# Mutating a nanobody against a CopG domain protein

The surface this nanobody covers is mostly helical, with charged side chains flanking a patch of leucine and phenylalanine. It belongs to a ribbon-helix-helix CopG domain-containing protein from Gammaproteobacteria. Every structure and binding outcome here comes from prediction, and none has been measured.

The target sequence: MHREKIMVNKIRVSFFLPENLQQEVKEQMIKEGYDLKGKSRWITEAIERLFLIKTYPDLVKINDEMEGLGKLDSISIARKLKYRLDEAVINIRKAYPAIEGVQSRIVRTAIVQRLLRGDEFSY

The starting nanobody: QVQLVESGGGVVQAGGSLRLSCAASGSNVSIRSTAWYRQAPGNVRRLVAAIMPGGGPVNYEDSVRGRFTISRDNAENTVSLQMNSLKPEDTAIYYCNVRYFDKDTKLSDRSWGQGTQVTVSS

Predicted structure:
């Protein structure tokens, strides 16, 4: 098998994440038993959970105070999740054409929603 | 640990207003976010509004946007939910939730209040 085929099912996703949210994610990961290398998995799960919320577009619309503040970050996600993320970007742009940086905004919204909801509630 | 006490619930006519309050107590903690949730009979508990330290980000569910306002008084360690133009559909048990950092354990944790009933009659 070609070395590139081993990685073919993972796609890099970039987003801006402010330092205060980055710190909250790290603290929550420790509480949940994730090791230092678990950030990509933790954020991937947050995105998957966001898409379980039927009204997630409304949450994306209302939940962005960032306007581009923060550091560029990235994770690697499965191809199927990337496809769903791309569809969500299209849907948000159609519904709310004034919103900029939609992919980044969806990822930040997923993170905030996981921080707010924790593991104790269904989505 | 942070303990929460909600107050301000009750029965009100449609179109009326109520103000919920959530008093937080605990030692050696740093409050990270506070939220109000509600649970109508036969439904799951759902996020209504949330506020982070320093006033952001602020989340409102669409059904309450423009009618409800979440606010924090850091001096008194309270978070309030001003509910205006109440509808029968707002009838639910309202729960306060706090995310915090425990300075002793160096871990994040969260606490729930006991819930306060809001009933909106037509």
């Amino acid at each position: 098998m070609h070395r590139e085929k081993i990685m073919v099912n993972k796609i890099r996703v970039s987003f801006f994440l402010p330092e205060n949210l980055q710190q909250e994610v790290k603290e929550q990961m420790i509480k949940e038993g994730y090791d230092l290398k678990g950030k990509s998995r933790w954020i991937t799960e947050a995105i998957e959970r966001l898409f379980l919320i039927k009204t997630y577009p409304d949450l994306v619309k209302i939940n962005d105070e960032m306007e581009g503040l923060g550091k560029l970050d990235s994770i690697s996600i499965a191809r199927k999740l990337k496809y769903r993320l791309d569809e969500a970007v299209i849907n948000i742009r159609k519904a709310y054409p004034a919103i900029e940086g939609v992919q980044s905004r969806i990822v930040r919204t997923a993170i905030v929603q996981r921080l707010l909801r924790g593991d104790e509630f269904s989505y | 640990q942070v303990q929460l006490v909600e107050s301000g619930g009750g029965v009100v006519q449609a179109g009326g207003s109520l103000r919920l309050s959530c008093a937080a107590s605990g030692s050696n903690v740093s409050i990270r976010s506070t939220a109000w949730y509600r649970q109508a009979p036969g439904n799951v508990r759902r996020l209504v509004a949330a506020i982070m330290p320093g006033g952001g980000p602020v989340n409102y569910e669409d059904s309450v946007r423009g009618r409800f306002t979440i606010s924090r008084d850091n001096a008194e360690n309270t978070v309030s939910l001003q509910m205006n133009s109440l509808k029968p559909e707002d009838t639910a048990i309202y729960y306060c939730n706090v995310r915090y950092f425990d300075k002793d354990t160096k871990l994040s944790d969260r606490s729930w209040g006991q819930g306060t009933q809001v009933t909106v009659s037509s």

Numbering runs sequentially along each chain, without an antibody scheme. Each variant carries one mutation in the binder and is compared with the parent sequence, the best design so far.

## Arg32Tyr

Does Arg32Tyr make a better or a worse binder? A worse one, by prediction. In CDR1, Arg32 forms a salt bridge with the target's Glu27. Tyrosine has no charge to offer, which may be why the variant finds no reliable pose.

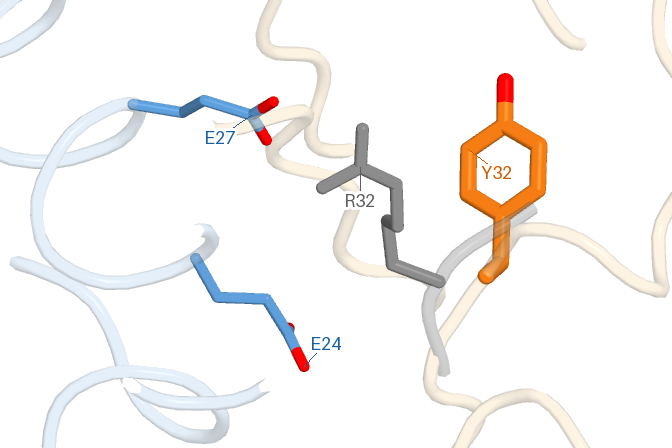
Arg32Tyr laid onto the parent's pose near target Glu24 and Glu27, with the old side chain gray, the new one orange and target residues blue. The close-ups each come from a single predicted structure, whose polar contacts are dashed; the discussion ignores those that don't recur across predictions.

## Ala50Glu

Is the Ala50Glu variant a weaker or stronger partner? Weaker, the prediction suggests. Ala50, in CDR2, rests against the target's Leu116. The variant cannot be placed with confidence, plausibly because a larger, charged side chain suits this greasy spot poorly.

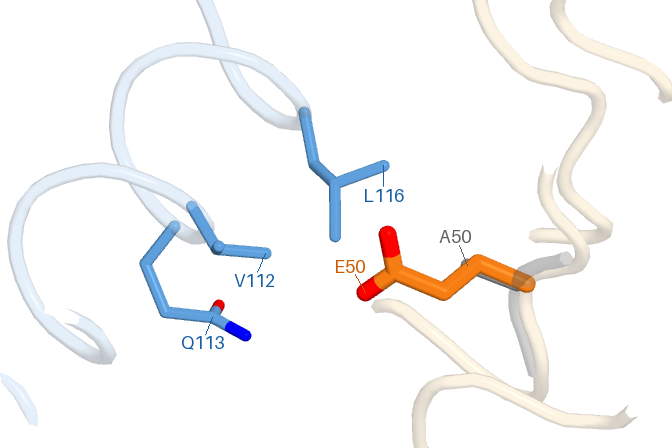
Ala50Glu laid onto the parent's pose, with target Val112, Gln113 and Leu116.

## Arg110Gly

How would Arg110Gly change engagement with the target? It is predicted to weaken it. Arg110, in CDR3, hydrogen-bonds to the backbone of target Leu115. Glycine has no side chain to do this, and the binding mode becomes uncertain.

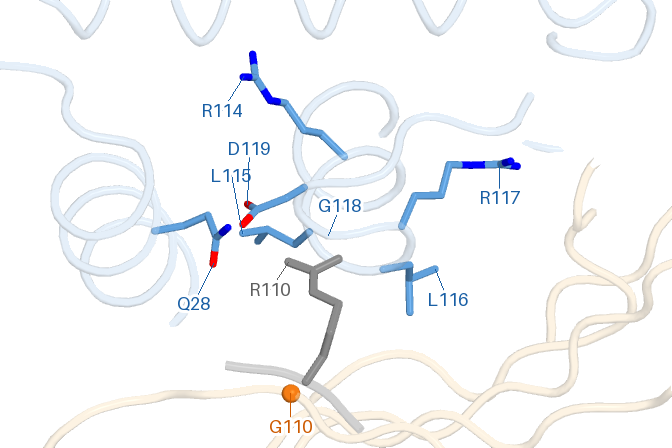
Arg110Gly with target Gln28 and the stretch from Arg114 to Asp119.

## Arg99Tyr

Does Arg99Tyr gain or lose affinity? It loses predicted affinity. In CDR3, Arg99 pairs with the target's Glu24, lies against Leu115 and hydrogen-bonds to that leucine's backbone. No dependable pose emerges with tyrosine, suggesting that the site prefers a flexible, positive side chain.

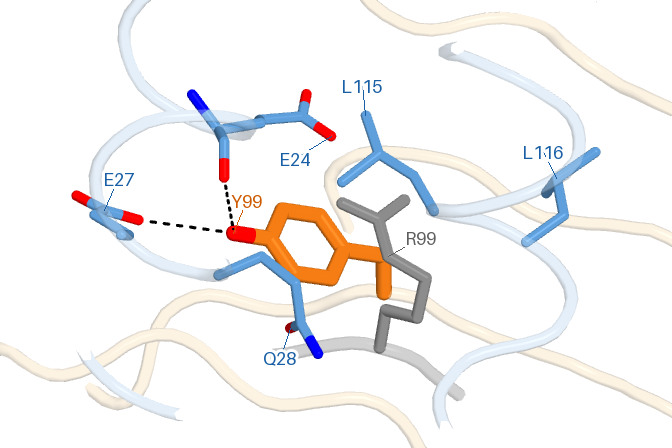
Arg99Tyr with target Glu24, Glu27, Gln28, Leu115 and Leu116.

## Gly56Arg

With Gly56Arg, is the result a stronger or weaker binder? Much stronger, as modelled. Gly56, in CDR2, has no steady contact, whereas arginine hydrogen-bonds to the target's Asn63 and lies along Glu65.

The pose also shifts. Binder Val58 now meets target Val112 and forms a backbone hydrogen bond with Gln113, while binder Tyr60 settles against target Ile62. The gain probably reflects both the arginine's reach and this wider fit. This variant becomes the parent sequence.

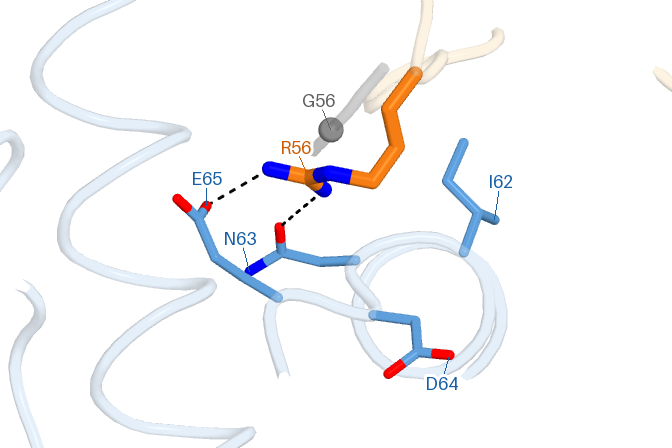
Gly56Arg with target Ile62, Asn63, Asp64 and Glu65, the old binder laid onto the new pose.

## Pro53Asp

Does Pro53Asp turn this into a better or a worse binder? A better one, in the prediction. Neither residue touches the target steadily from this CDR2 position, so its contacts don't explain the gain. The mutation is carried forward alongside Gly56Arg, and in this new parent sequence Arg56 also forms a salt bridge with target Glu65.

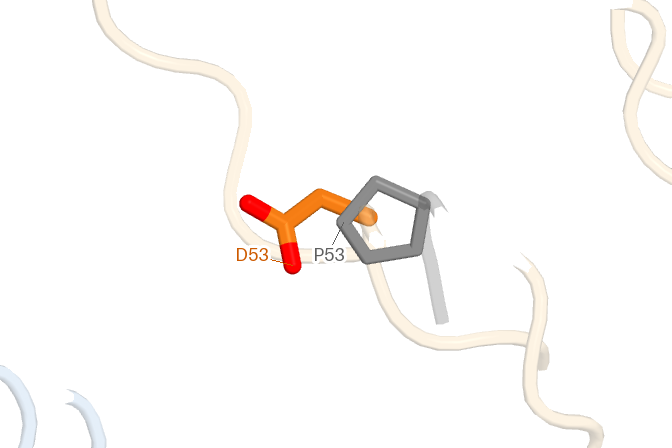
Pro53Asp, with no target residue close enough to draw.

## Arg99Lys

Is Arg99Lys a weaker or stronger partner? Apparently neither, as computed. Lysine keeps the hydrogen bond to the backbone of target Leu115 and trades the Glu24 salt bridge for a hydrogen bond to Gln28. Binder Arg110 lets go of Leu115 but picks up target Glu120 and Phe121. The exchanges seem to balance, and the parent sequence keeps Arg99.

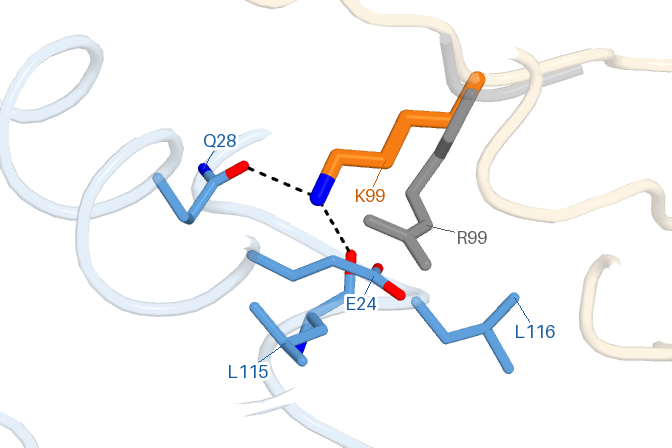
Arg99Lys with target Glu24, Gln28, Leu115 and Leu116.

## Arg110Asp

What does Arg110Asp do to engagement? It weakens it greatly in the model. In the current parent, Arg110 hydrogen-bonds to the backbone of both Leu115 and Leu116 on the target. Aspartate is short, cannot donate such bonds and makes no steady contact. The pose shifts, and binder Arg56 loses its polar links to target Asn63 and Glu65.

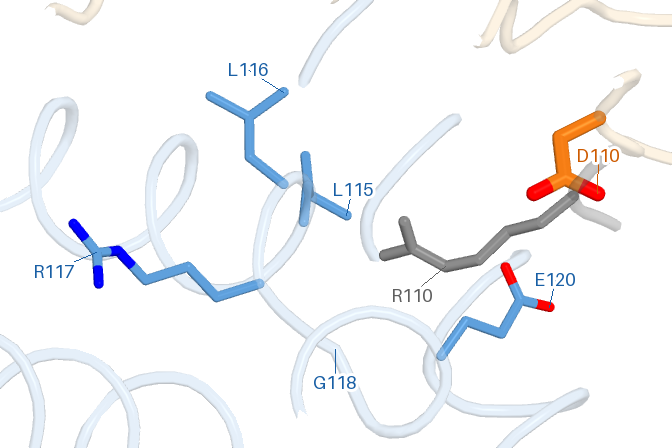
Arg110Asp with target Leu115, Leu116, Arg117, Gly118 and Glu120.

## Val58Ile

Does Val58Ile gain or lose affinity? It is predicted to lose a great deal. This CDR2 residue keeps its backbone hydrogen bond to target Gln113, but isoleucine leans on Leu116 instead of Val112. Binder Arg99 also loses its bond to the backbone of target Leu115. One extra carbon may be enough to disturb a snug fit.

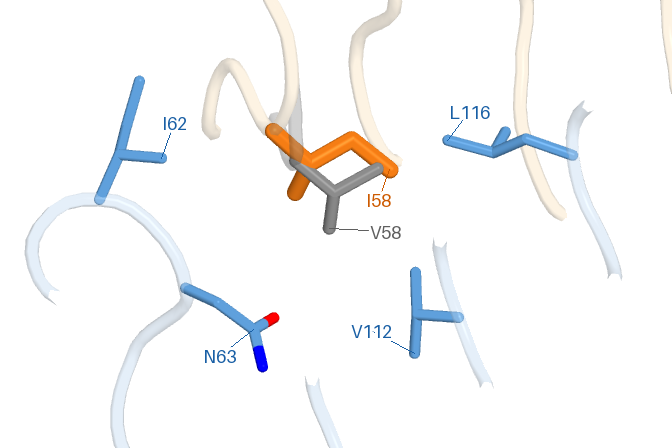
Val58Ile with target Ile62, Asn63, Val112 and Leu116.

## Arg110Lys

Would Arg110Lys give a stronger or weaker binder? Far weaker, by prediction. Lysine keeps the charge but has no steady contact, and binder Arg56 loses its hold on target Asn63 and Glu65. New framework contacts from binder Arg46 and Leu47 do not compensate. The target's backbone seems to need arginine's broad guanidinium group, with its several hydrogen-bond donors.

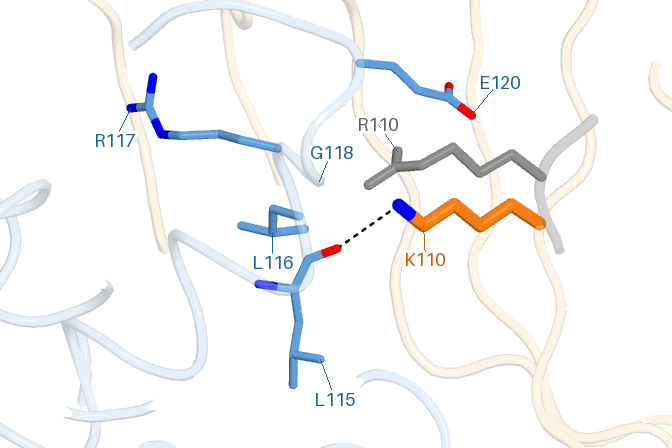
Arg110Lys with target Leu115, Leu116, Arg117, Gly118 and Glu120.

## Pro57Val

Is the binder better or worse with Pro57Val? Neither; it is predicted to stay comparable. Pro57, in CDR2, only grazes the target's Ile62, while valine sits firmly against it. The extra contact brings no clear benefit, so the parent sequence stands.

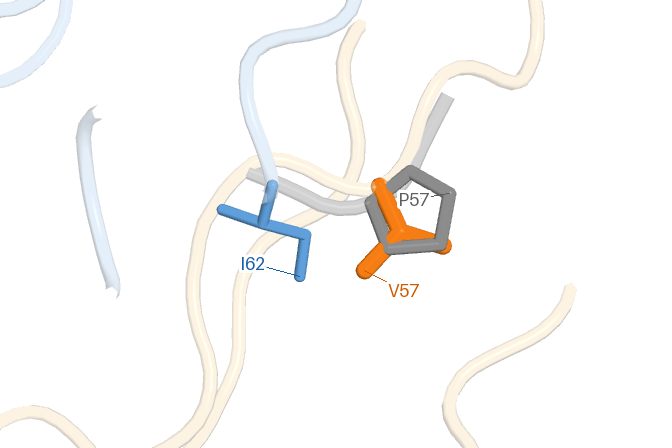
Pro57Val beside target Ile62.

## Ser108Tyr

Is the Ser108Tyr variant a weaker or stronger partner? Weaker, it appears from the model. Ser108, in CDR3, just brushes the target's Glu27, Gln28 and Lys31. Tyrosine spreads over Gln23, Glu24 and Glu27 and hydrogen-bonds to the backbone of Asn20.

However, the pose shifts, breaking binder Arg32's salt bridge with target Glu27 and binder Arg56's bond to target Asn63. The new contacts seem to be worth less than those they displace.

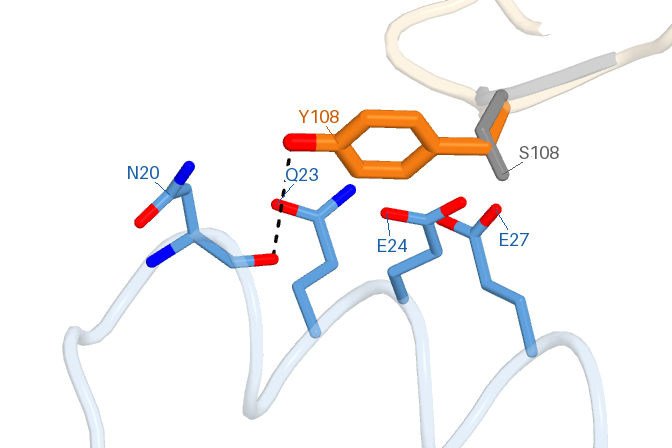
Ser108Tyr with target Asn20, Gln23, Glu24 and Glu27, the old binder laid onto the new pose.

## Ser108Asp

How would Ser108Asp change engagement? It is expected to weaken it sharply. Aspartate makes a backbone hydrogen bond with target Lys31 but brings a negative charge close to Glu24. The salt bridges from binder Arg32 and Arg56 both disappear. Repulsion probably contributes, and with the tyrosine result this suggests a place for something small and neutral.

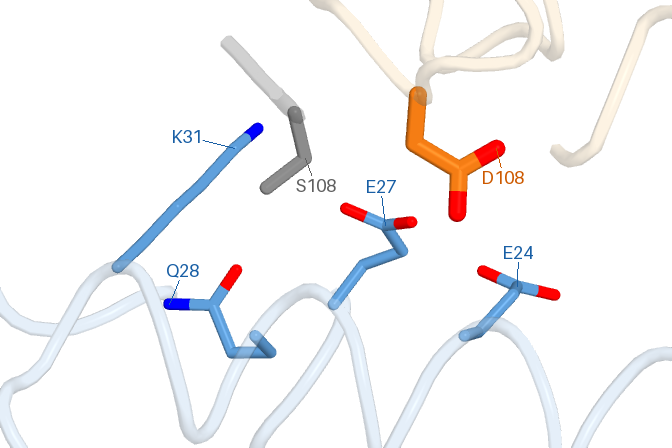
Ser108Asp with target Glu24, Glu27, Gln28 and Lys31.

## Ala50Pro

Does Ala50Pro gain or lose affinity? It loses much of its predicted affinity. Proline still touches target Leu116, now joined by binder Met52, but binder Val58 and Asn59 lose their hydrogen bonds to target Gln113. Proline's ring and missing backbone NH may distort the strand leading into the CDR2 loop.

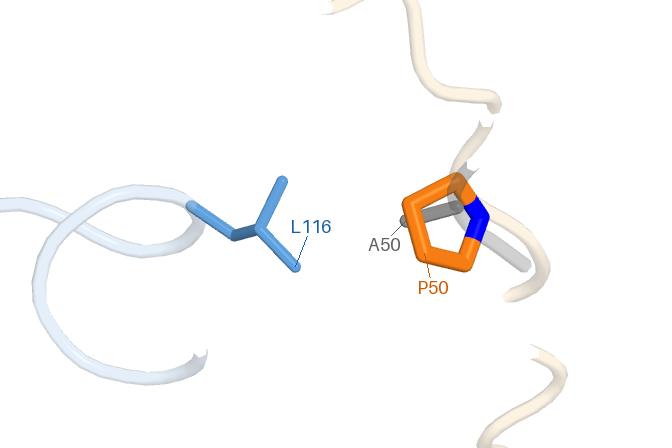
Ala50Pro beside target Leu116.

## Arg110Asn

With Arg110Asn, is the binder stronger or weaker? Much weaker, as computed. Asparagine can donate hydrogen bonds but is probably too short to reach the backbone of target Leu115 and Leu116, and it makes no steady contact. Binder Arg56 also parts from target Asn63, and binder Tyr60 from target Ile62.

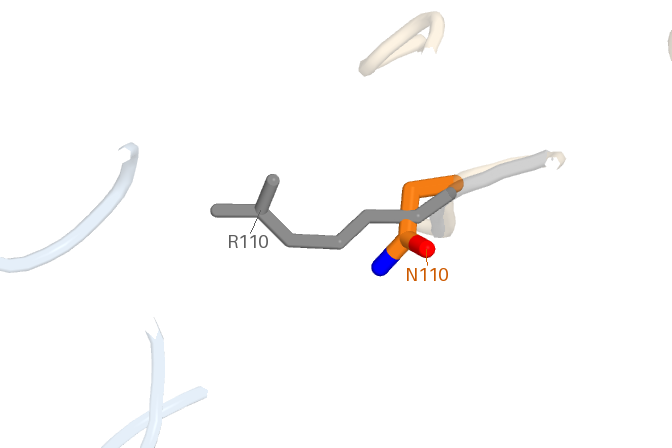
Arg110Asn, the old binder laid onto the new pose, with no target residue close enough to draw.

## Met52Leu

Does Met52Leu make a better or a worse binder? Worse, the prediction says. Met52, in CDR2, lightly touches the target's Leu21, Glu24 and Val112, whereas leucine only skims Glu65. Binder Arg56 even gains contacts with target Asp64, so these changes don't readily explain the loss.

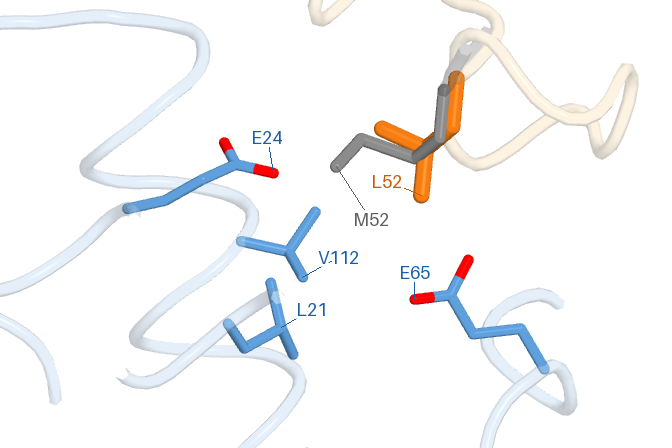
Met52Leu with target Leu21, Glu24, Glu65 and Val112.

## Arg56Ile

Is Arg56Ile a weaker or stronger partner? Weaker, in the model. Arginine's hydrogen bond to target Asn63 and salt bridge with Glu65 give way to glancing contacts with Ile62, Asp64 and Glu65. This acidic loop seems to reward reach and positive charge, which both isoleucine and the original glycine lack.

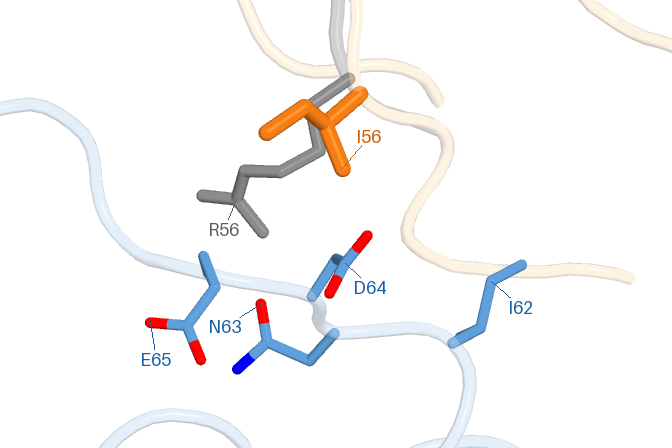
Arg56Ile with target Ile62, Asn63, Asp64 and Glu65.

## What this target wants from a binder

The best design overall is Gly56Arg/Pro53Asp, which is predicted to bind far better than the starting nanobody, with a confidently modelled interface.

Its sequence: QVQLVESGGGVVQAGGSLRLSCAASGSNVSIRSTAWYRQAPGNVRRLVAAIMDGGRPVNYEDSVRGRFTISRDNAENTVSLQMNSLKPEDTAIYYCNVRYFDKDTKLSDRSWGQGTQVTVSS

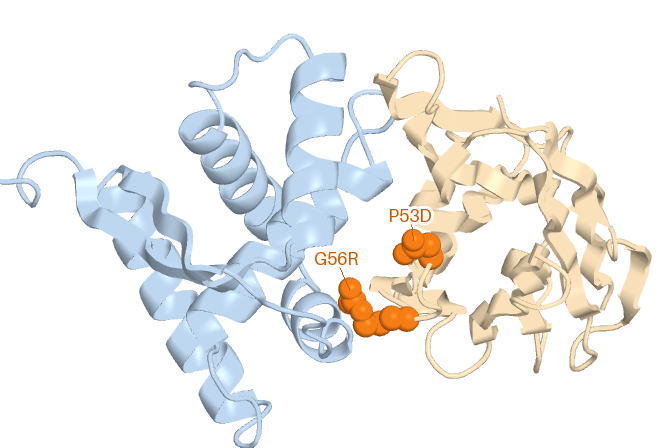
The final complex, with the target pale blue, the binder pale orange and the side chains that differ from the start as orange spheres.

The predictions favor positive side chains facing the target's acidic residues: Arg32 at Glu27, Arg56 at Asn63 and Glu65, and Arg99 at Glu24, though lysine does about as well at 99. Binder position 110, which bonds to the backbone of target Leu115 and Leu116, appears to need arginine itself, since every replacement tried does worse.

Against the hydrophobic patch they favor small binder residues, with Ala50 on target Leu116 and Val58 on target Val112. Binder Tyr37 and Trp112 cover target Phe121, and binder Asp109 pairs with target Lys31, though none of these is varied here. The predictions also prefer Met52 and Asp53 in the binder, for unclear reasons, and accept proline or valine at 57.

They argue against glutamate or proline at binder position 50, extra bulk at 58, and a large or acidic residue at 108. A new contact is best judged by what happens to the rest of the interface, because it can cost existing salt bridges and hydrogen bonds.